User: The target is a DUF2249 domain-containing protein from Vibrio.

Target sequence: MVNVTYLDVSELEPPQPMREICNTLATMSKGTVLHVFHRREPVPLYDMLREKYAFQHQQLQESCHHIYIWHLGDVKCEHYVRTALHANDRT

Starting minibinder: NDDLPPEILRRFIEGAAALLAASETDDERRKLLESYQDFMPDEQYQAFLAFLLRRLESMPETKEQFLEVTAGVDWGRAARLAAGYGAAVAAQ

Folding the sequences together gives this model.
């Protein structure tokens, strides 16, 4: 079973979006996907994450960015996210 | 204090340089810089821009493109702010 934690940082002032995401990741267990909502793509975050986390970005519309973050190598979480995003594509 | 640690700031400078070099349009470059601005307080962001400008000295085409999308920046202020951070960042 995969757990999903939702975090909306879209109304936070810089640098709070980054702080909230990093604080949440620091205590996140395997088996959890962090689902972030933000008004823009957090491009610098990806370089910071690449060694410990996997991520997937989805832009649904202008200023509507969703980022899914999970522990690198967590196959259940990876499958969950990939399946959820592919399901959205089939409608 | 909401400043990024020096190690993270160094990684951001290198990452931004690489992404700017790969960018194709001024709109992409502006949005990229806005994404970095979102991660740090304004004074540190100005210092970051000054460090990035210095980093781009070895990439003259990318430097020119960067200057096009940062025309409003007060480079004197940015350079002074960078000096305040510089010992920690230069120690890489």
């Amino acid at each position: 079973m995969v757990n999903v934690t939702y975090l909306d940082v879209s109304e936070l002032e810089p640098p709070q979006p980054m702080r909230e995401i990093c604080n949440t990741l620091a205590t996140m267990s395997k088996g959890t996907v962090l689902h972030v909502f933000h008004r823009r793509e957090p491009v610098p975050l990806y370089d910071m994450l690449r060694e410990k986390y996997a991520f997937q970005h989805q832009q649904l519309q202008e200023s509507c960015h969703h980022i899914y973050i999970w522990h690198l190598g967590d196959v259940k979480c990876e499958h969950y996210v990939r399946t959820a995003l592919h399901a959205n594509d089939r409608t | 204090n909401d400043d990024l640690p020096p190690e993270i700031l160094r990684r951001f400078i290198e990452g931004a340089a690489a992404l700017l070099a790969a960018s194709e349009t001024d709109d992409e470059r502006r949005k990229l810089l806005e994404s970095y601005q979102d991660f740090m307080p304004d004074e540190q962001y100005q210092a970051f821009l000054a460090f990035l400008l210095r980093r781009l000295e070895s990439m003259p085409e990318t430097k020119e493109q960067f200057l096009e999308v940062t025309a409003g920046v007060d480079w004197g202020r940015a350079a002074r702010l960078a000096a305040g951070y510089g010992a920690a960042v230069a120690a890489q």

All structures and effects here come from computation, not from experiment. What does S35V+Y36M do to the binder?

Expert: Predicted binding is much weaker, and the mutant cannot be placed reliably on the target. In the starting design, binder Y36 rests against target P44, while S35 grazes target R40, E41, V43 and P44. Aromatic rings pair well with proline, so losing the tyrosine may matter, as may putting a branched valine in a helix.

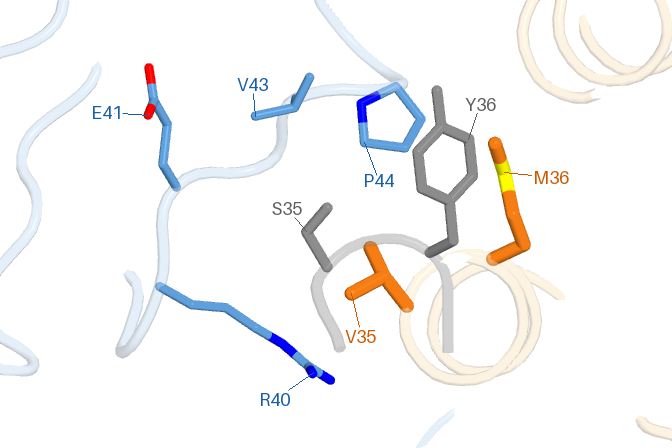
S35V+Y36M near target R40, E41, V43 and P44, with old side chains gray, new ones orange and target residues blue. Dashes in these pictures mark polar contacts in a single prediction; the description keeps to bonds found in a majority of the models.

User: What about D2E+F39H+M40Q?

Expert: This mutant is also predicted to bind much more weakly, with no dependable binding mode. Binder D2 originally forms a salt bridge with target R19, F39 covers the nonpolar target residues M18, P42, P44 and L45, and M40 brushes target P14 and P15. Histidine and glutamine make the binder's face more polar, but the three effects cannot be separated.

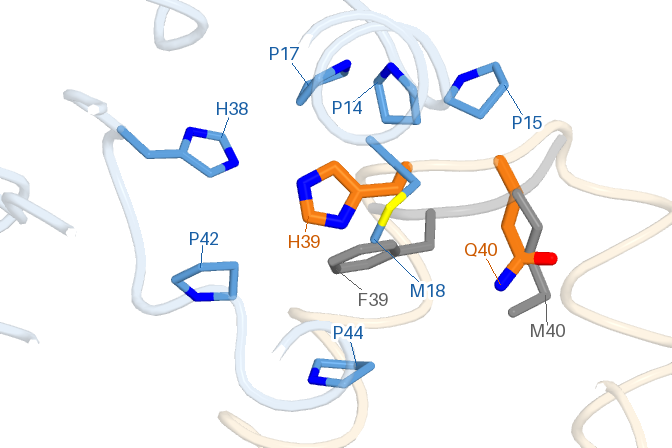
F39H+M40Q, overlaid on the earlier pose, near target P14, P15, M18, P42 and P44.

User: And R11Q+F39Y?

Expert: Predicted binding falls sharply, and the complex is uncertain. Binder R11 has a salt bridge to target D47 and a hydrogen bond to its backbone. Glutamine gives up the charge and some reach, while tyrosine adds a hydroxyl that may not fit where F39 sits.

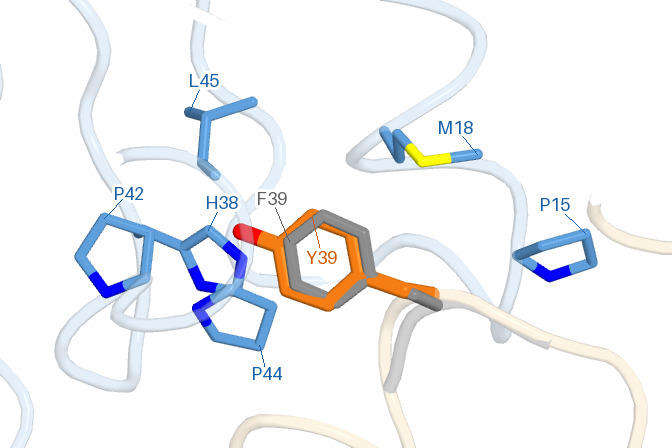
F39Y beside target M18, P42, P44 and L45.

User: How does R11G+Y36K fare?

Expert: It gives much weaker predicted binding and no trustworthy placement. It removes both the side chain that reaches target D47 and the ring against target P44. Glycine may also loosen the binder's first helix.

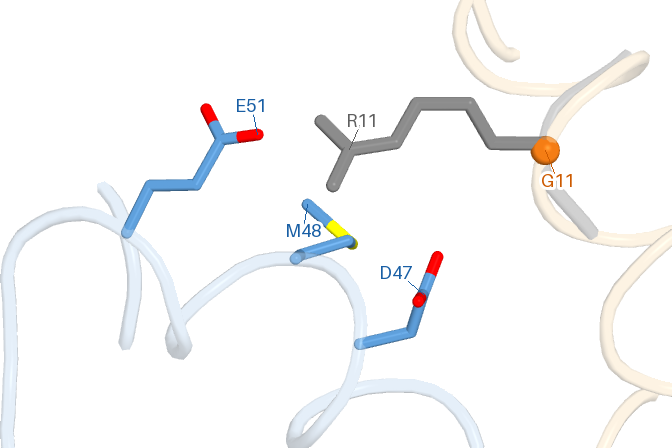
R11G, overlaid on the earlier pose, near target D47, M48 and E51.

User: What happens with R11K+Q37H?

Expert: Predicted binding is essentially unchanged, so the starting design stays. Binder K11 holds no lasting contact, but H37 leans on target P14, which Q37 only skims. Binder K31 also gains a salt bridge to target E62, and binder D38 meets target P17 and M18. These gains may offset the lost link to target D47.

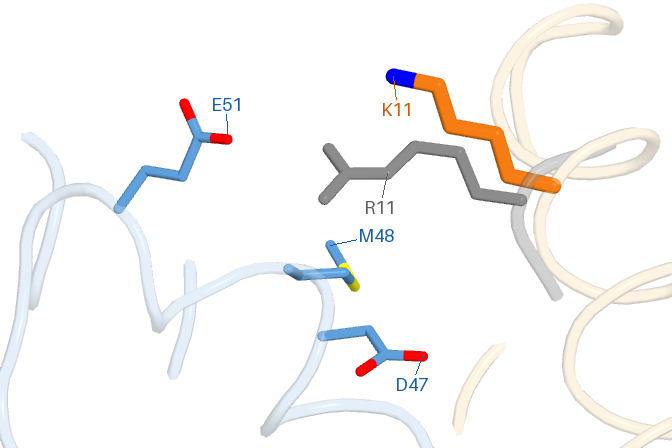
R11K near target D47, M48 and E51.

User: What about D2E+D38Y?

Expert: The prediction is for much weaker binding, without a well-defined complex. Binder D38 hydrogen-bonds to target H38 and pairs with the charge of target R40. Tyrosine is neutral and far bulkier, so it may crowd this spot. Lengthening binder D2 could also disturb its pairing with target R19.

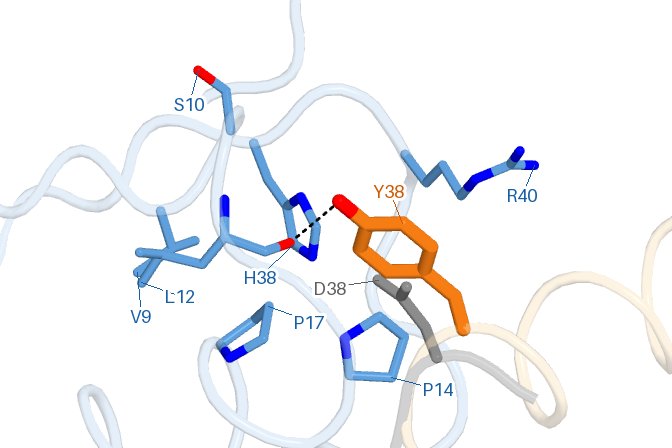
D38Y among target P14, P17, H38 and R40.

User: And F39E+M40I+P41A?

Expert: Predicted binding is stronger, making this the best design so far. Binder E39 keeps the phenylalanine's contacts with target M18 and P44, gives up P42 and L45, and adds a salt bridge to target R40. Glutamate may suit this site because its carbon stem can lie on nonpolar residues while its tip stays exposed. Binder I40 and A41 only skim the target, so P41's firmer contact with target P15 is gone.

Elsewhere, the binder's D3 forms a backbone hydrogen bond with target R19, its L4 reaches target P15 and its I8 reaches target C22. The salt bridges from binder D2 and R11 disappear, as does the bond from binder D38 to target H38. The gain belongs to the three mutations together.

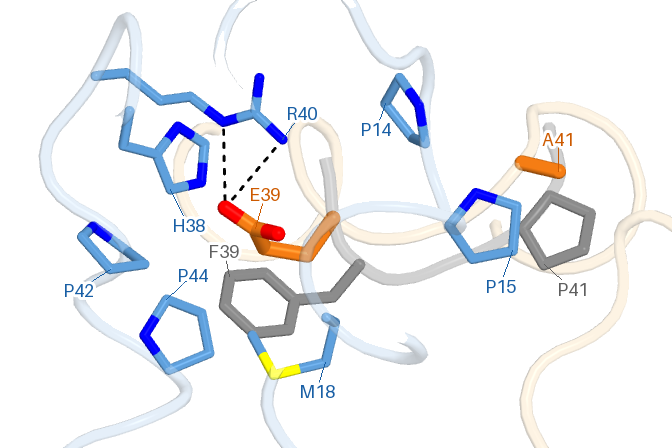
F39E+P41A near target P14, P15, M18, R40 and P44.

User: Building on that, what does S35G+E39P do?

Expert: It makes predicted binding much weaker and leaves the binder's position unresolved. Binder S35 now sits against target P44, and E39 bridges to target R40. Both side chains are lost, and glycine and proline tend to destabilize helices, so the second helix may suffer too.

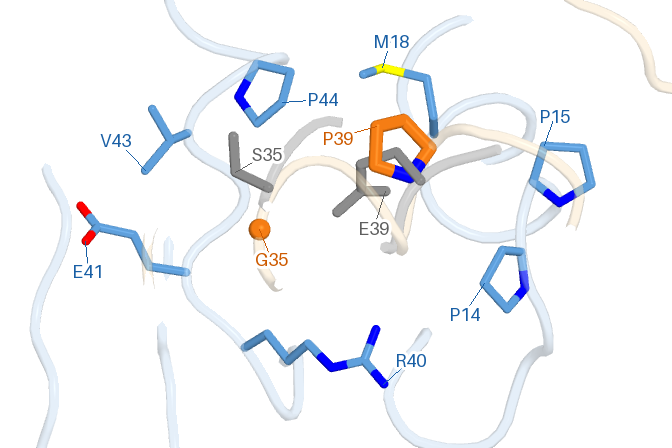
S35G+E39P near target M18, R40, V43 and P44.

User: What about D2S+D38G?

Expert: Stronger binding is predicted, and this becomes the best design so far. Binder position 2 makes only glancing contact before and after. G38 keeps the backbone hydrogen bond to target R40 without the aspartate's side-chain contact. Binder E39 trades its salt bridge for a hydrogen bond to target H38 and contact with target P42, while binder S35 shifts from target P44 to V43. Binder N1 loses its bond to target R19. Removing the side chain at 38 may let the helix end settle differently, though D2S could contribute.

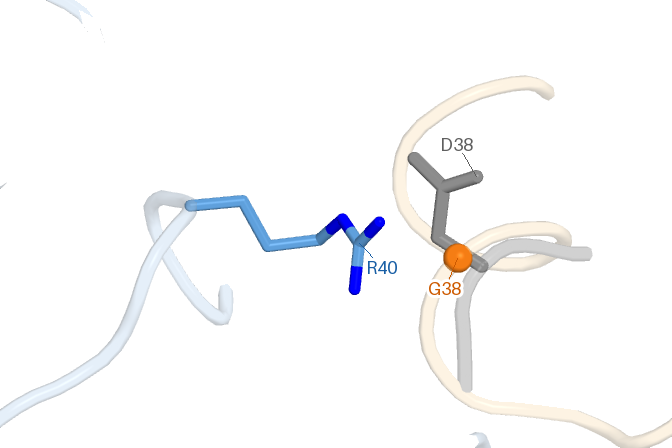
D38G beside target R40.

User: And I40M+A41T?

Expert: Predicted binding strengthens, so this is now the best design so far. Position 40 returns to methionine, and both residues still just graze target P14, with T41 also near P15. The gains lie elsewhere: binder I8 meets target M18, binder S35 regains target P44, and binder Q44 reaches target P15. Binder L4 leaves target M18, and binder E39 loses its bond to target H38. The loop probably acts indirectly, by adjusting how its neighbors sit.

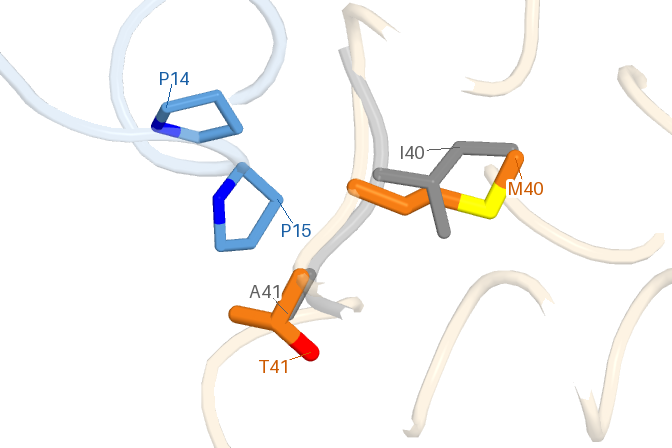
I40M+A41T near target P14 and P15.

User: How does D3Y+Y36K+Q44I compare with that?

Expert: It is predicted to bind far more weakly, and no reliable arrangement emerges. Three contacting residues change: binder D3 at target R19, binder Y36 at target P44 and binder Q44 at target P15. D3 bonds through the backbone, which tyrosine could in principle preserve, so the lost ring at 36 is a plausible suspect.

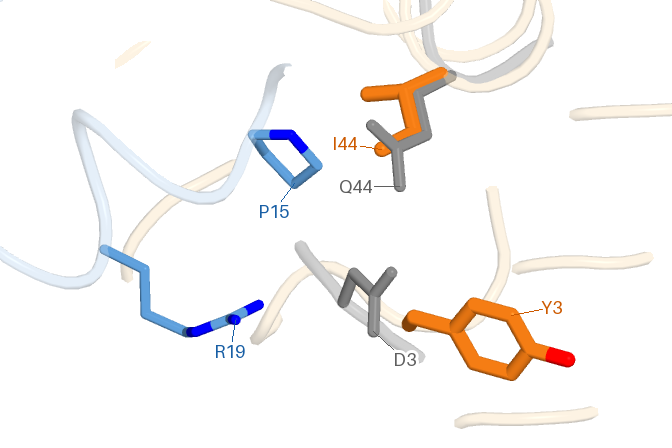
D3Y+Q44I, overlaid on the earlier pose, near target P15 and R19.

User: What about R11Q+E39F?

Expert: Predicted binding is much weaker, with the placement in doubt. In the best design so far, binder R11 lies along target M48 and hydrogen-bonds to its backbone, while E39 contacts target M18, P42 and P44. Phenylalanine is the original residue at 39, but it may no longer suit the altered surroundings, or R11Q may be responsible.

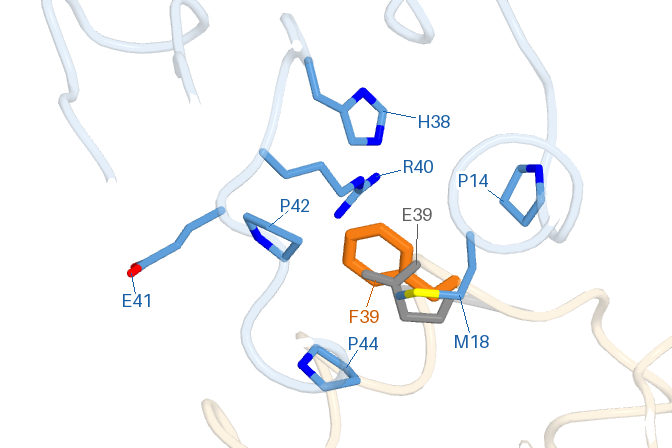
E39F near target M18, H38, R40, P42 and P44.

User: And R11Q+Q44L?

Expert: Much weaker binding is predicted here too. Binder Q11 still touches target M48 but lacks arginine's hydrogen bond, and L44 does not keep glutamine's contact with target P15. Binder P5 loses target R19, and binder I8 loses target M18, which binder L4 picks up. Arginine's reach may matter, though the two mutations share the result.

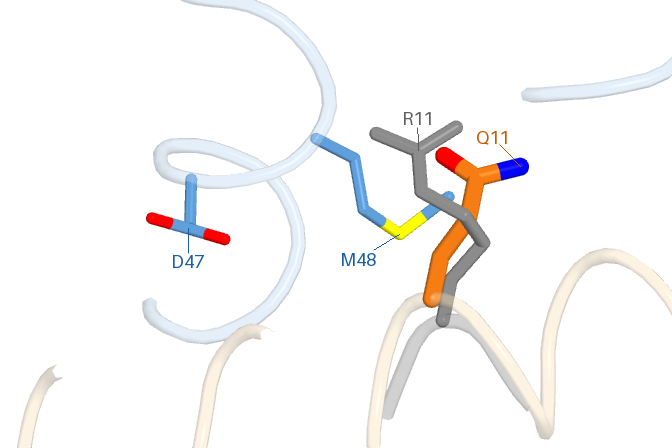
R11Q beside target D47 and M48.

User: What does I8S+E39K+T41D do?

Expert: It greatly weakens predicted binding, and the model finds no convincing complex. Binder I8 nestles against target M18, C22 and M48, a nonpolar cluster that small, polar serine would cover poorly. E39K puts a positive charge near target R40, and T41D adds a negative one beside target P14 and P15.

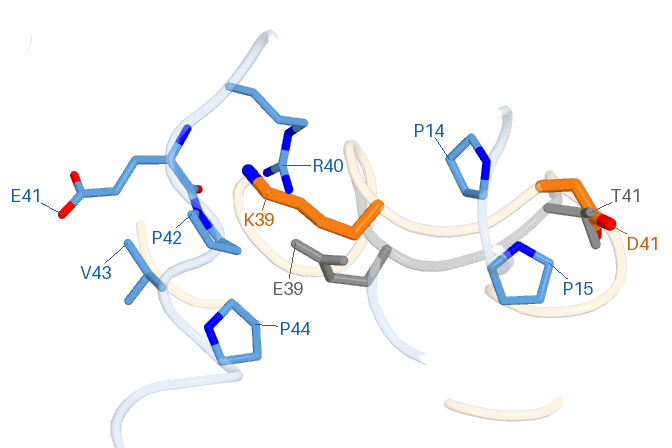
E39K+T41D, overlaid on the earlier pose, near target P14, P15, R40, P42 and P44.

User: How about G38D+E39M?

Expert: Predicted binding drops steeply. Binder D38 makes a salt bridge to target R40, which G38 only brushes, and M39 contacts target M18, P44 and L45, giving up P42. Those contacts look reasonable, but binder D3 and P5 lose target R19, and binder L4 loses target P15. The local gains may come at the cost of seating the binder's N-terminal loop.

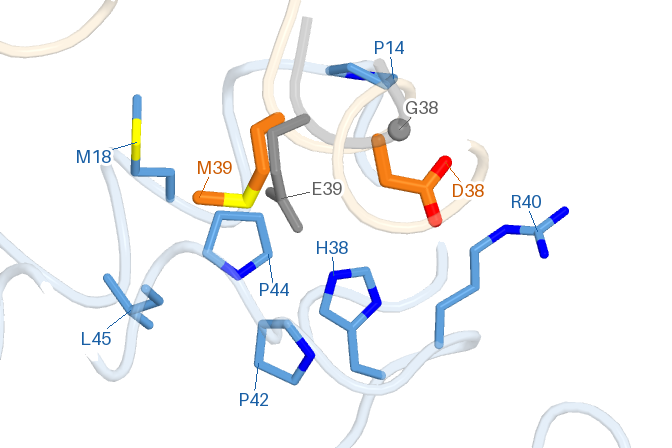
G38D+E39M near target M18, R40, P42, P44 and L45.

User: And G15N+A71G?

Expert: The mutant is predicted to bind much more weakly. Binder N15 presses against target D47, which G15 scarcely reaches, and binder position 71 has no lasting target contact either way. The contacts do not explain the drop, though crowding at 15 or a looser fold is possible.

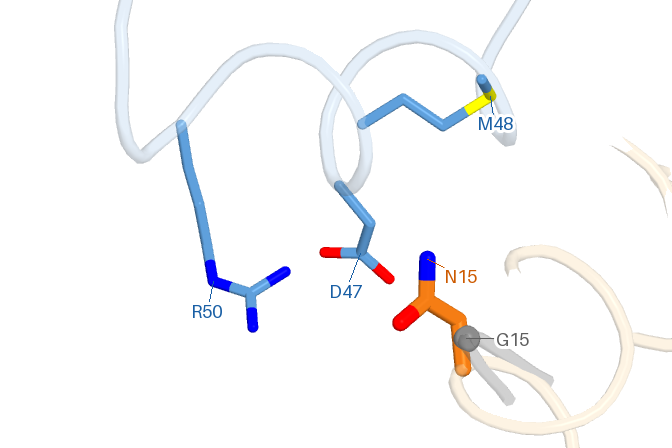
G15N near target D47, M48 and R50.

User: What about Y36W+E39G?

Expert: Predicted binding is far weaker, and the binding mode is unclear. Tryptophan keeps an aromatic ring for target P44 but may be too large. Glycine removes the side chain that contacts target M18, P42 and P44, which could be damaging by itself.

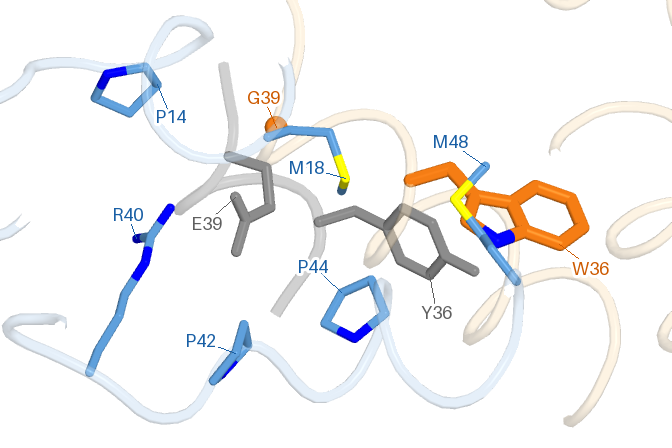
Y36W+E39G near target M18, P42, P44 and M48.

User: And L4V+E39M+T41P?

Expert: This yields much weaker predicted binding, with no credible placement. Valine may be too short to keep binder L4's contact with target P15, and proline restricts the loop beside target P14 and P15. E39M again appears in a weaker mutant, but not on its own.

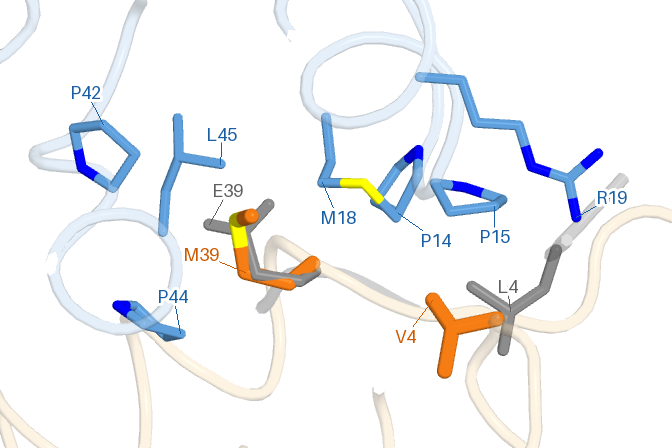
L4V+E39M near target P15, M18, P42 and P44.

User: What happens with L4M+I8T?

Expert: Binding is predicted to be much weaker, and the complex is poorly defined. Methionine stays nonpolar but changes the shape offered to target P15. Threonine is branched like isoleucine, yet smaller and polar, so it probably suits target M18, C22 and M48 poorly, much as serine would.

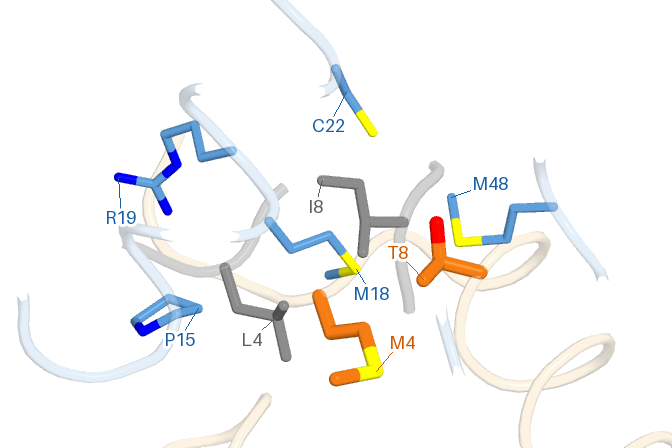
L4M+I8T near target P15, M18, C22 and M48.

User: Which design is best overall, and what does this target want?

Expert: The best comes from carrying forward F39E+M40I+P41A, then D2S+D38G, then I40M+A41T. Its net change is D2S+D38G+F39E+P41T, and its predicted binding is much stronger than the starting design's, with a confidently modelled interface.

Final sequence: NSDLPPEILRRFIEGAAALLAASETDDERRKLLESYQGEMTDEQYQAFLAFLLRRLESMPETKEQFLEVTAGVDWGRAARLAAGYGAAVAAQ

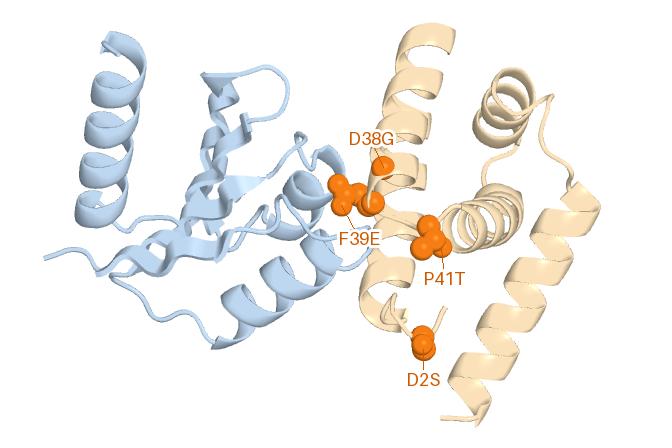
The whole final complex, with the target pale blue, the binder pale orange and side chains that differ from the start as orange spheres.

The predictions favor covering the target's nonpolar patch of M18, C22, P44 and M48 with sizable hydrophobic side chains, here binder I8, F12 and Y36, although F12 is never varied. Small binder S35 fits against target V43 and P44, and long binder R11 both lies along target M48 and bonds to its backbone. At the edge, binder L4 and Q44 meet target P15, while binder D3 and P5 hold target R19.

Around the end of the binder's second helix, they favor glycine at 38, glutamate at 39 against target M18, P42 and P44, and methionine and threonine at 40 and 41. Salt bridges appear dispensable, since the best design keeps none of the starting ones.

They disfavor mutants with small polar residues at binder position 8, glutamine or glycine at 11, a replacement for Y36, bulk at 38 or a replacement for E39. Every mutant combines mutations, so these preferences are inferences from combinations.